# Changing a minibinder against a Streptomyces XRE family regulator

The target is a DNA-binding XRE family transcriptional regulator from Streptomyces.

Target sequence: MTERVKARIHVRRSLPEPALRVALRKRAGLTQKELAEILGVDRTAIAHWEAGRRTPDGSRLDDYAEALEACKDAT

Starting binder sequence: MTLDELLEQLTPEERRVVEAAEGLYWSRRQGRRGPRARRRIIRRASVEALRRAARLLRQMPPAPGRVAIVLILFRAAEREARRRRAAQ

A model of the two together, with the target as the first chain:
Amino acid sequence: MTERVKARIHVRRSLPEPALRVALRKRAGLTQKELAEILGVDRTAIAHWEAGRRTPDGSRLDDYAEALEACKDAT
Amino acid sequence: MTLDELLEQLTPEERRVVEAAEGLYWSRRQGRRGPRARRRIIRRASVEALRRAARLLRQMPPAPGRVAIVLILFRAAEREARRRRAAQ
Repeated sequence: MTERVKARIHVRRSLPEPALRVALRKRAGLTQKELAEILGVDRTAIAHWEAGRRTPDGSRLDDYAEALEACKDAT
Repeated sequence: MTLDELLEQLTPEERRVVEAAEGLYWSRRQGRRGPRARRRIIRRASVEALRRAARLLRQMPPAPGRVAIVLILFRAAEREARRRRAAQ
């Protein structure tokens, strides 16, 4: 009997579109430098992520997604 | 540093705001608005307490919720700092 490999679609952390990333940060009243400090990354990483040129991976993806979600509660 | 170790370094006011922000974080993850009492604690906290608590939390190792809690405290401090400047 052929053993079947089950493909698992793991629920991955997702990010809003780049334009919304910028809007959320600004709505929360944060500069790129301040958000970078909160996340423990270089400011240019934020700039690249907001431009959609790079995607963070590993724990950086989780932290960034968490920060953006928290920015949604800025109101 | 663990959360318990962090709490040992905080003043009572700083501890209250961290615990309130943690509770707000967990409520929001469940799709709920946080309790009024916790929101009030954050709103009434001094800029200094909010900023120091956020600074110490940033120094902790990565953990679920840490970033969101730091952001809650940071934004509250910035709102209060702006309000204080506008009143002067």

All structures and binding effects described here are computed predictions, not measurements.

## Design 1

Problem: Does L71N, in the binder's fifth helix, affect how it binds the target?

Solution: It seems to: predicted binding weakens sharply. In the starting design, L71 rests against target L30, A67 and A70, whereas the asparagine variant cannot be placed reliably on the target. Burying a polar amide in this nonpolar patch is probably costly. The starting design remains the current lead.

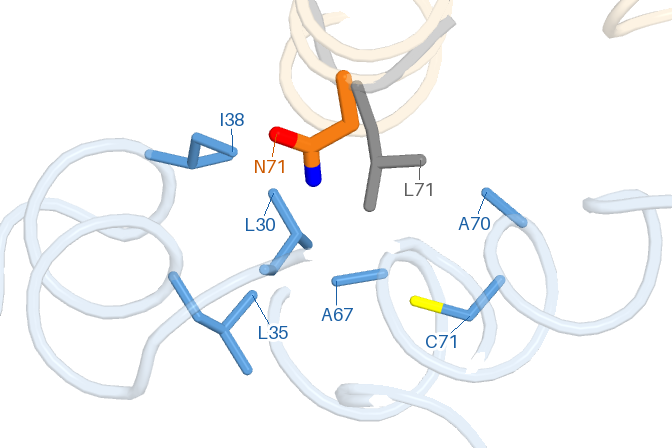
L71N overlaid on the earlier pose, with the old side chain gray, the new one orange and target residues, including L30, A67 and A70, blue. Each close-up shows one of several predicted models, with close polar atoms joined by dashes; the text follows the consensus of the predictions, so the two can differ.

## Design 2

Problem: Should R58N, in the binder's fourth helix, be considered a gain-of-binding variant?

Solution: No, it is predicted to lose binding and is dropped. R58 only grazes target E37 and I38, yet with asparagine the binder's placement becomes uncertain. Losing a positive charge near E37 may matter, but such light contacts do not fully explain the result.

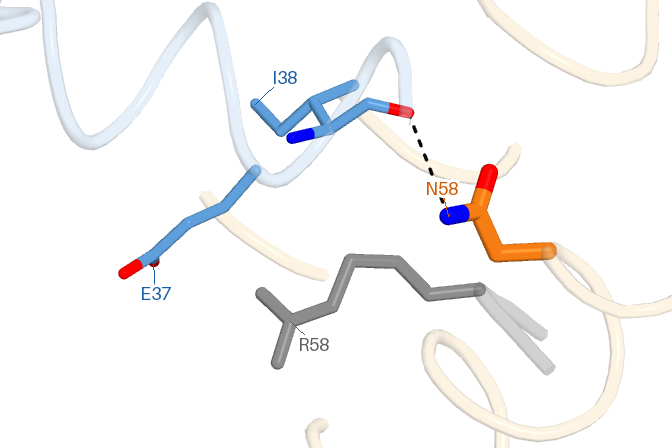
R58N beside target E37 and I38.

## Design 3

Problem: Would F74N, in the fifth helix, likely compromise the binder's hold on the target?

Solution: Yes, severely, according to the prediction. Binder F74 lies against target L30, E34 and I38, and no dependable arrangement emerges with asparagine. A short polar side chain presumably cannot cover the leucine and isoleucine. The current lead stands.

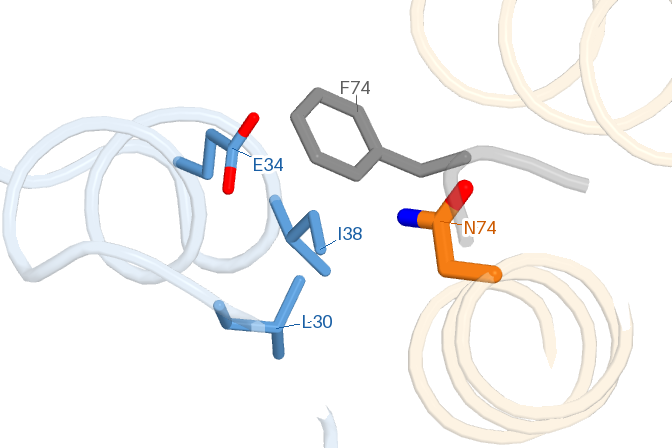
F74N beside target L30, E34 and I38.

## Design 4

Problem: Do A68Q and F74S together affect how the binder binds?

Solution: They seem to: computed binding falls steeply, and neither is kept. In the current lead's fifth helix, A68 meets target E66 and F74 covers target L30, E34 and I38. The variant has no clear docking position. Glutamine may crowd the interface while serine gives up nonpolar contact, but their effects cannot be separated here.

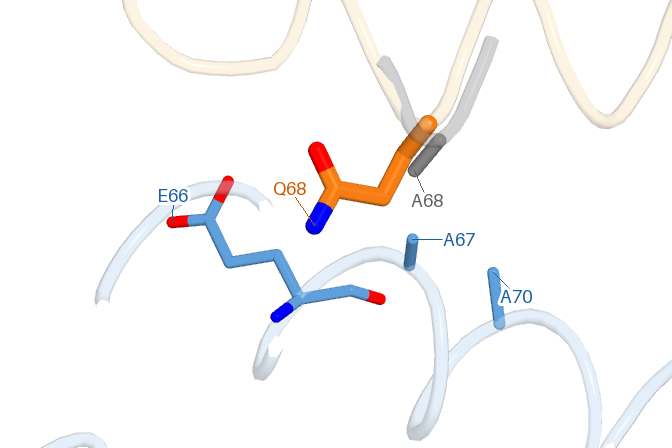
A68Q with target E66, A67 and A70.

## Design 5

Problem: Should the binder's A68V be considered a gain-of-binding variant?

Solution: No, the predicted loss is large, so alanine stays. It fits against target E66, whereas valine leaves the complex poorly defined. Valine adds just two methyl groups, which suggests very little room where this helix meets the target.

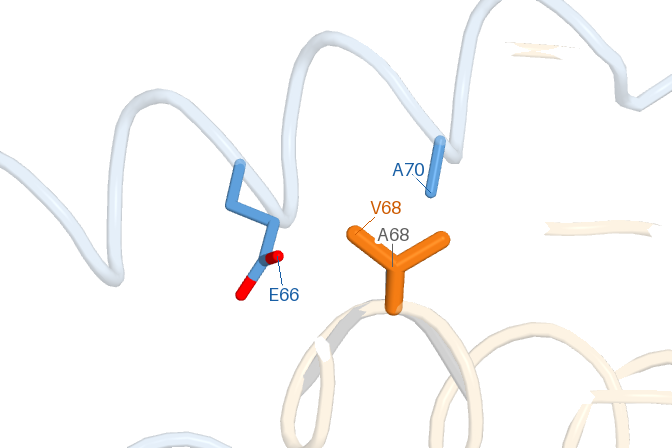
A68V overlaid on the earlier pose, with target E66 and A70.

## Design 6

Problem: Would R29M, in the second helix, likely compromise the binder's hold?

Solution: Unlikely; the modelled hold stays about the same. Binder R29 sits near target R13, another positive charge. Methionine removes that possible repulsion but finds no lasting contact, suggesting that the pairing costs little. The current lead keeps R29.

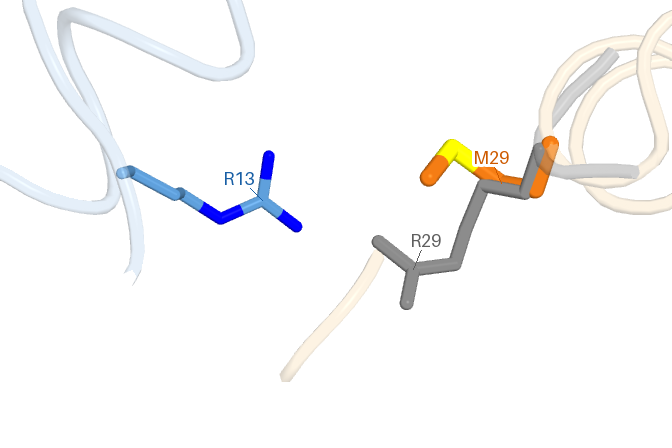
R29M near target R13.

## Design 7

Problem: Do L71A and F74L together affect how the binder binds?

Solution: They seem to: predicted binding is far weaker, and both are discarded. Between them, binder L71 and F74 cover target L30, E34, I38, A67 and A70. With both shrunk, the binder finds no convincing position. The replacements are still nonpolar, so size and shape probably matter too.

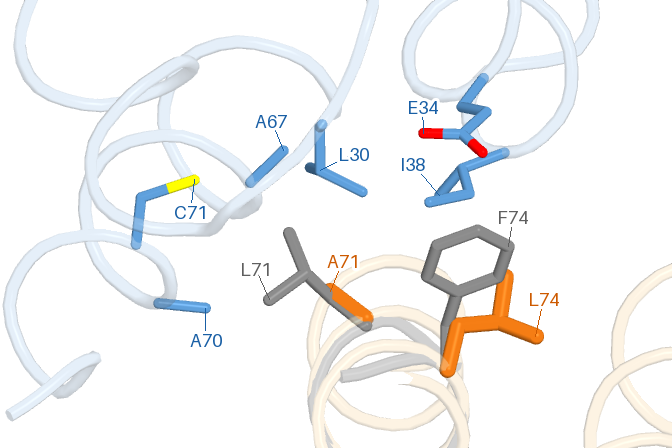
L71A and F74L overlaid on the earlier pose, with target residues including L30, I38 and A70.

## Design 8

Problem: Should the binder's F74L alone be considered a gain-of-binding variant?

Solution: No, it loses heavily in predicted binding and is rejected. Even with binder L71 intact, docking becomes uncertain, so this change could account for the previous result. Leucine, shorter than phenylalanine and branched, may lack the reach or shape to lie across target L30, E34 and I38.

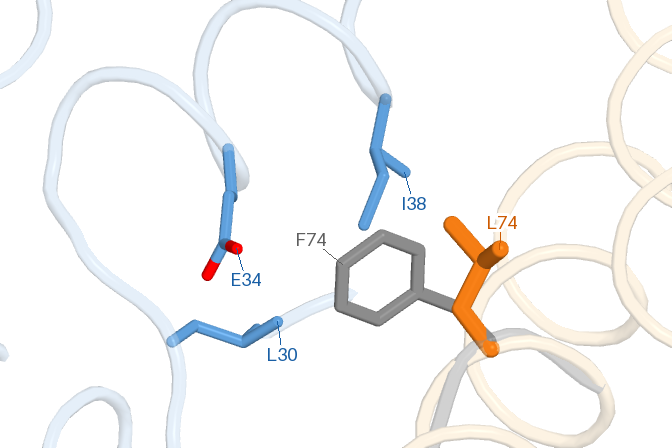
F74L overlaid on the earlier pose, with target L30, E34 and I38.

## Design 9

Problem: Would A68D likely compromise the binder's hold?

Solution: Yes, it is expected to weaken it greatly. Alanine's fit against target E66 gives way to an unreliable placement. Aspartate brings a negative charge beside that glutamate, but neutral valine also fares badly, so added bulk may be the shared cause. The current lead keeps A68.

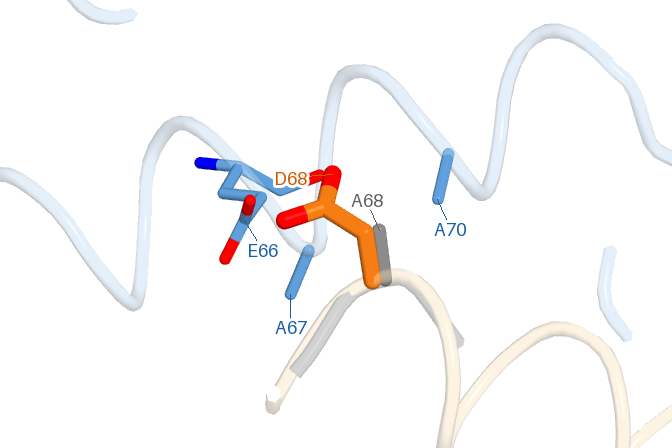
A68D overlaid on the earlier pose, with target E66, A67 and A70.

## Design 10

Problem: Do P64K and G65K, in the loop before the binder's fifth helix, affect binding?

Solution: They seem to: modelled binding drops sharply, and the original loop stays. Binder P64 brushes target E66, and the backbone of G65 hydrogen-bonds to it. With two lysines, no trustworthy complex emerges. Proline's rigidity and glycine's unusual backbone freedom may shape the loop for that bond, though either change could be responsible.

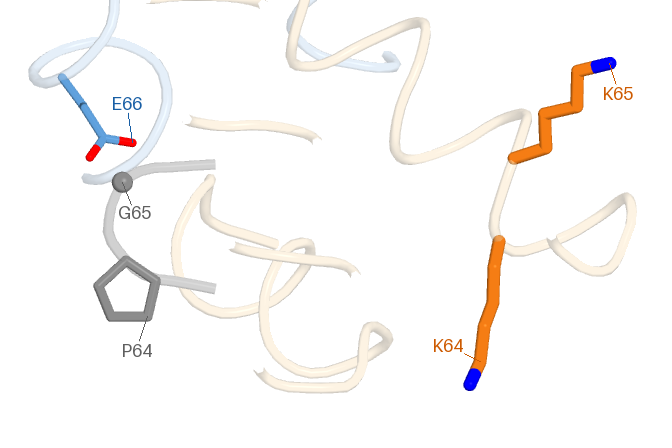
P64K and G65K overlaid on the earlier pose, with target E66.

## Design 11

Problem: Should Y25W, in the binder's second helix, be considered a gain-of-binding variant?

Solution: Yes, it is predicted to gain binding and becomes the current lead. Tyrosine hydrogen-bonds to target E66, while tryptophan only skims it. The binder also shifts, and its R75 stops resting against target A74. These lost contacts do not explain the gain; the larger ring may favor a better overall seating.

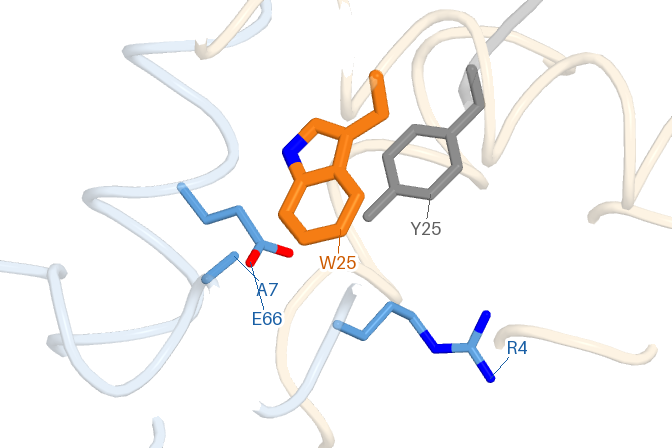
Y25W with target R4, A7 and E66.

## Design 12

Problem: Would R79L, in the fifth helix, likely compromise the binder's hold?

Solution: Unlikely; the predicted hold matches that of the current lead. Arginine hydrogen-bonds to the backbone of target T75, while leucine has no persistent partner. Elsewhere, binder L71 picks up target I38. The bond to the target's last residue may be worth little, or the new contact may offset its loss. R79L is not carried forward.

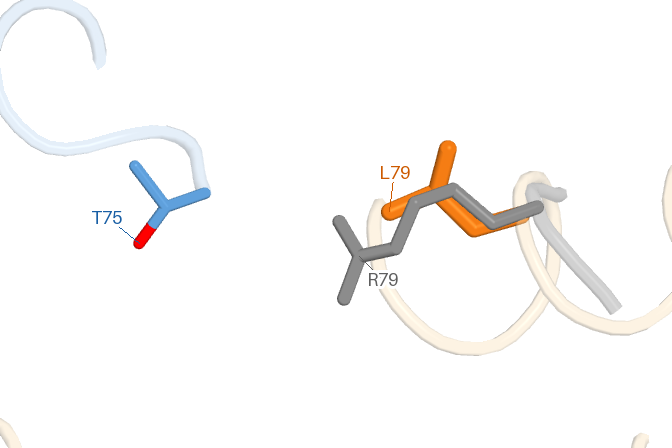
R79L near target T75.

## Design 13

Problem: Does L71F affect how the binder binds the target?

Solution: It seems to: computed binding improves, and L71F joins Y25W in the current lead. Leucine contacts target L30, A67 and A70; phenylalanine reaches L30, I38, A70, C71 and A74. The ring probably fills this nonpolar hollow more completely. Meanwhile, binder F74 trades target L30 for E37, and binder R28 loses its packing and salt bridge with target D73.

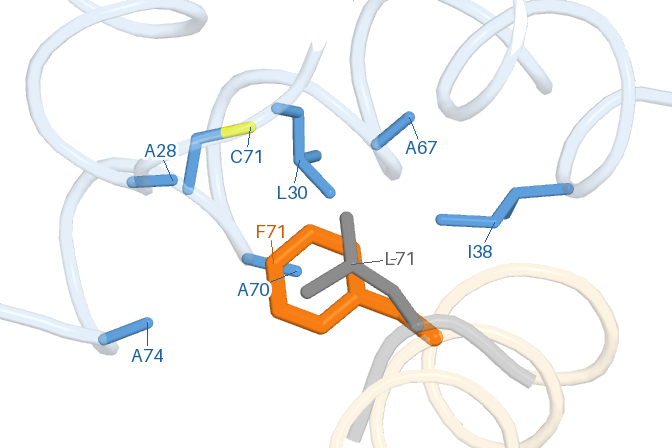
L71F among target residues including L30, I38, A70, C71 and A74.

## Design 14

Problem: Should E22S with F74M, in the binder's second and fifth helices, be considered a gain-of-binding variant?

Solution: Yes, predicted binding rises, and both changes enter the current lead. Binder E22 hydrogen-bonds to target T2 and lies against T2 and V5, whereas serine keeps no regular contact. Methionine retains phenylalanine's contacts with target E37 and I38, but not E34. Long, flexible and unbranched, it may adapt where leucine could not, although leucine was tried in a different background.

The binder also resettles. Its W25 moves from target I9 to E69 and A70, and its R28 regains target D73, while its R58 and P64 stop leaning on target I38 and I9, respectively. Neither change can take the credit alone.

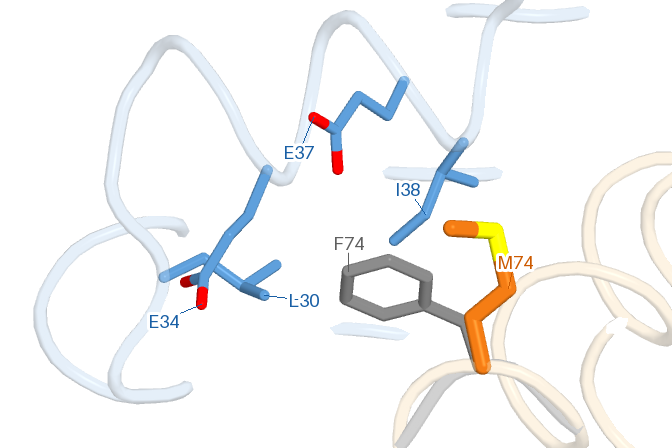
F74M with target L30, E34, E37 and I38.

## Design 15

Problem: Would F71L, restoring the original leucine, likely compromise the binder's hold?

Solution: Yes, the modelled hold weakens, so F71 stays. Leucine keeps target L30, I38 and A70 and touches A67, but misses C71 and A74. Binder M74 also loses target E37. This supports the inference that the ring's longer reach helps, even after the binder has shifted.

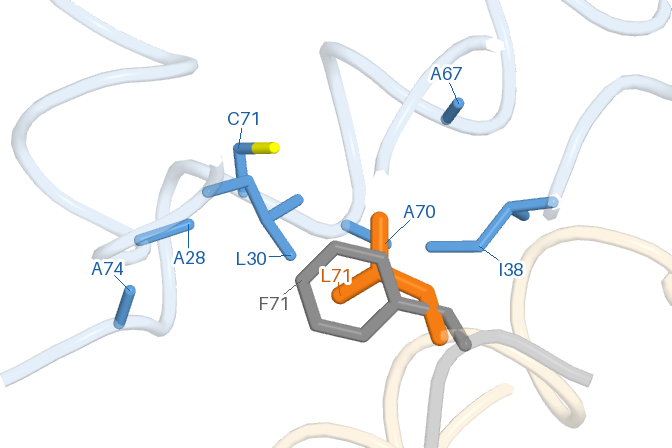
F71L among target residues including L30, I38, A67, C71 and A74.

## Design 16

Problem: Do V67Y and R75T, both in the binder's fifth helix, affect binding?

Solution: They seem to: predicted binding weakens drastically, and neither is adopted. Binder V67 nestles against target L39, D63 and A67, with a backbone hydrogen bond to E66. Binder R75 bonds to the backbone of target A28 and lies along L30. The variant cannot be docked with any certainty. Tyrosine may be too large, threonine too short, or both.

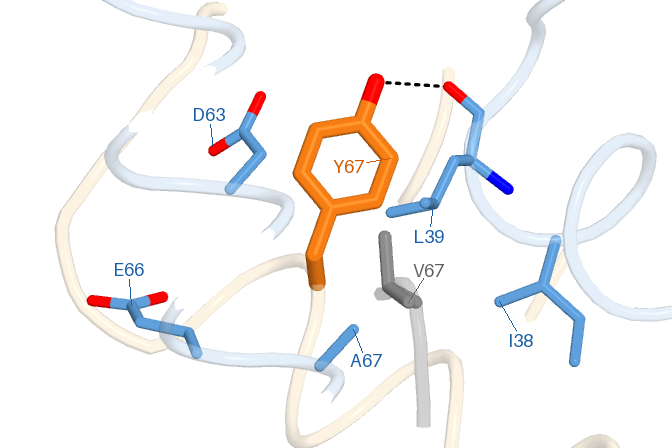
V67Y with target I38, L39, D63, E66 and A67.

## Design 17

Problem: Should the binder's A68H with R75G be considered a gain-of-binding variant?

Solution: No, the computed loss is large, and the current lead stands. There, A68 both touches target E66 and forms a backbone hydrogen bond to it, while R75 engages target A28 and L30. The variant's position is unresolved. Histidine may crowd the interface, and glycine removes a side chain and may loosen the helix; their shares are unknown.

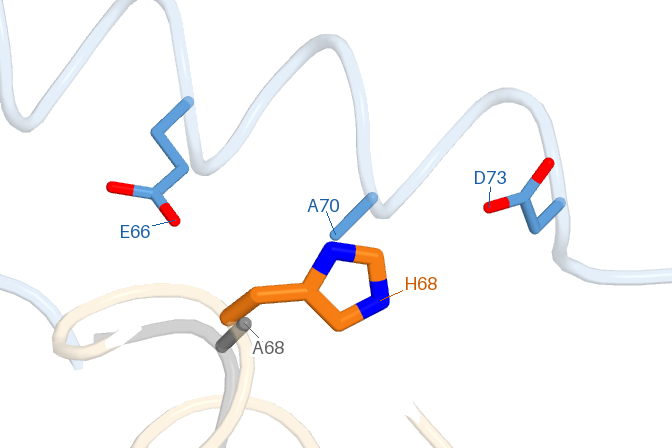
A68H with target E66, A70 and D73.

## Design 18

Problem: Would A68N likely compromise the binder's hold?

Solution: Yes, the predicted hold is far weaker, and the change is dropped. Alanine's close fit and backbone bond to target E66 give way to an ill-defined complex. Asparagine resembles aspartate without the charge, so size again seems the likeliest cause, consistent with every replacement tried here.

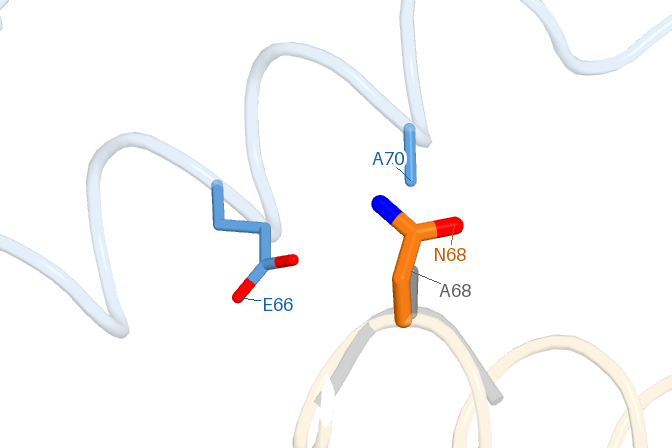
A68N with target E66 and A70.

## The best design and what this target wants

Design 14 is the best overall, carrying E22S, Y25W, L71F and F74M. It is predicted to bind far better than the starting design, with a confidently modelled interface.

Final sequence: MTLDELLEQLTPEERRVVEAASGLWWSRRQGRRGPRARRRIIRRASVEALRRAARLLRQMPPAPGRVAIVFILMRAAEREARRRRAAQ

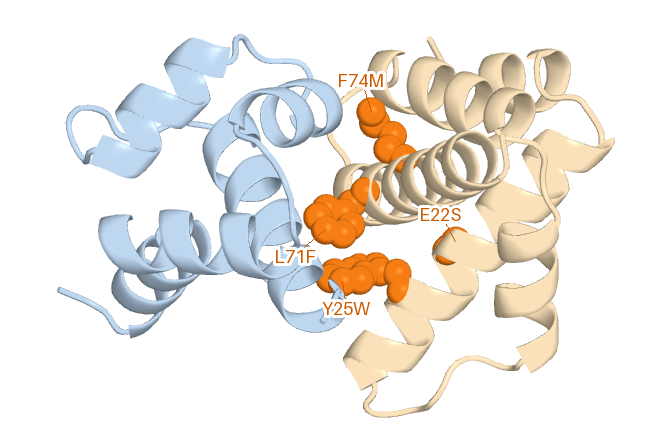
The whole final complex, with the target pale blue, the binder pale orange and side chains that differ from the start as orange spheres.

The predictions favor a binder whose fifth helix lays a nonpolar face across target L30, I38, L39, A67 and A70. Binder position 71 does best with phenylalanine, which extends to target C71 and A74. Position 74 appears to need a nonpolar side chain with reach over target I38: phenylalanine serves, as does methionine in the final combination. Position 68 favors alanine, probably because its small size lets the backbone of binder G65, V67 and A68 hydrogen-bond to target E66.

Binder P64, G65, V67 and R75 seem worth preserving, though they were changed only in pairs. The predictions also favor arginine at 58, which ends up bonded to the backbone of target E37, and tryptophan at 25, which ends up against target E69 and A70. Replacing binder R29 or R79 made little difference where tried, although R29 forms a salt bridge with target E69 in the final model.

The predictions argue against anything larger than alanine at binder position 68, short polar residues at 71 or 74, leucine at 74, and a pair of lysines at 64 and 65.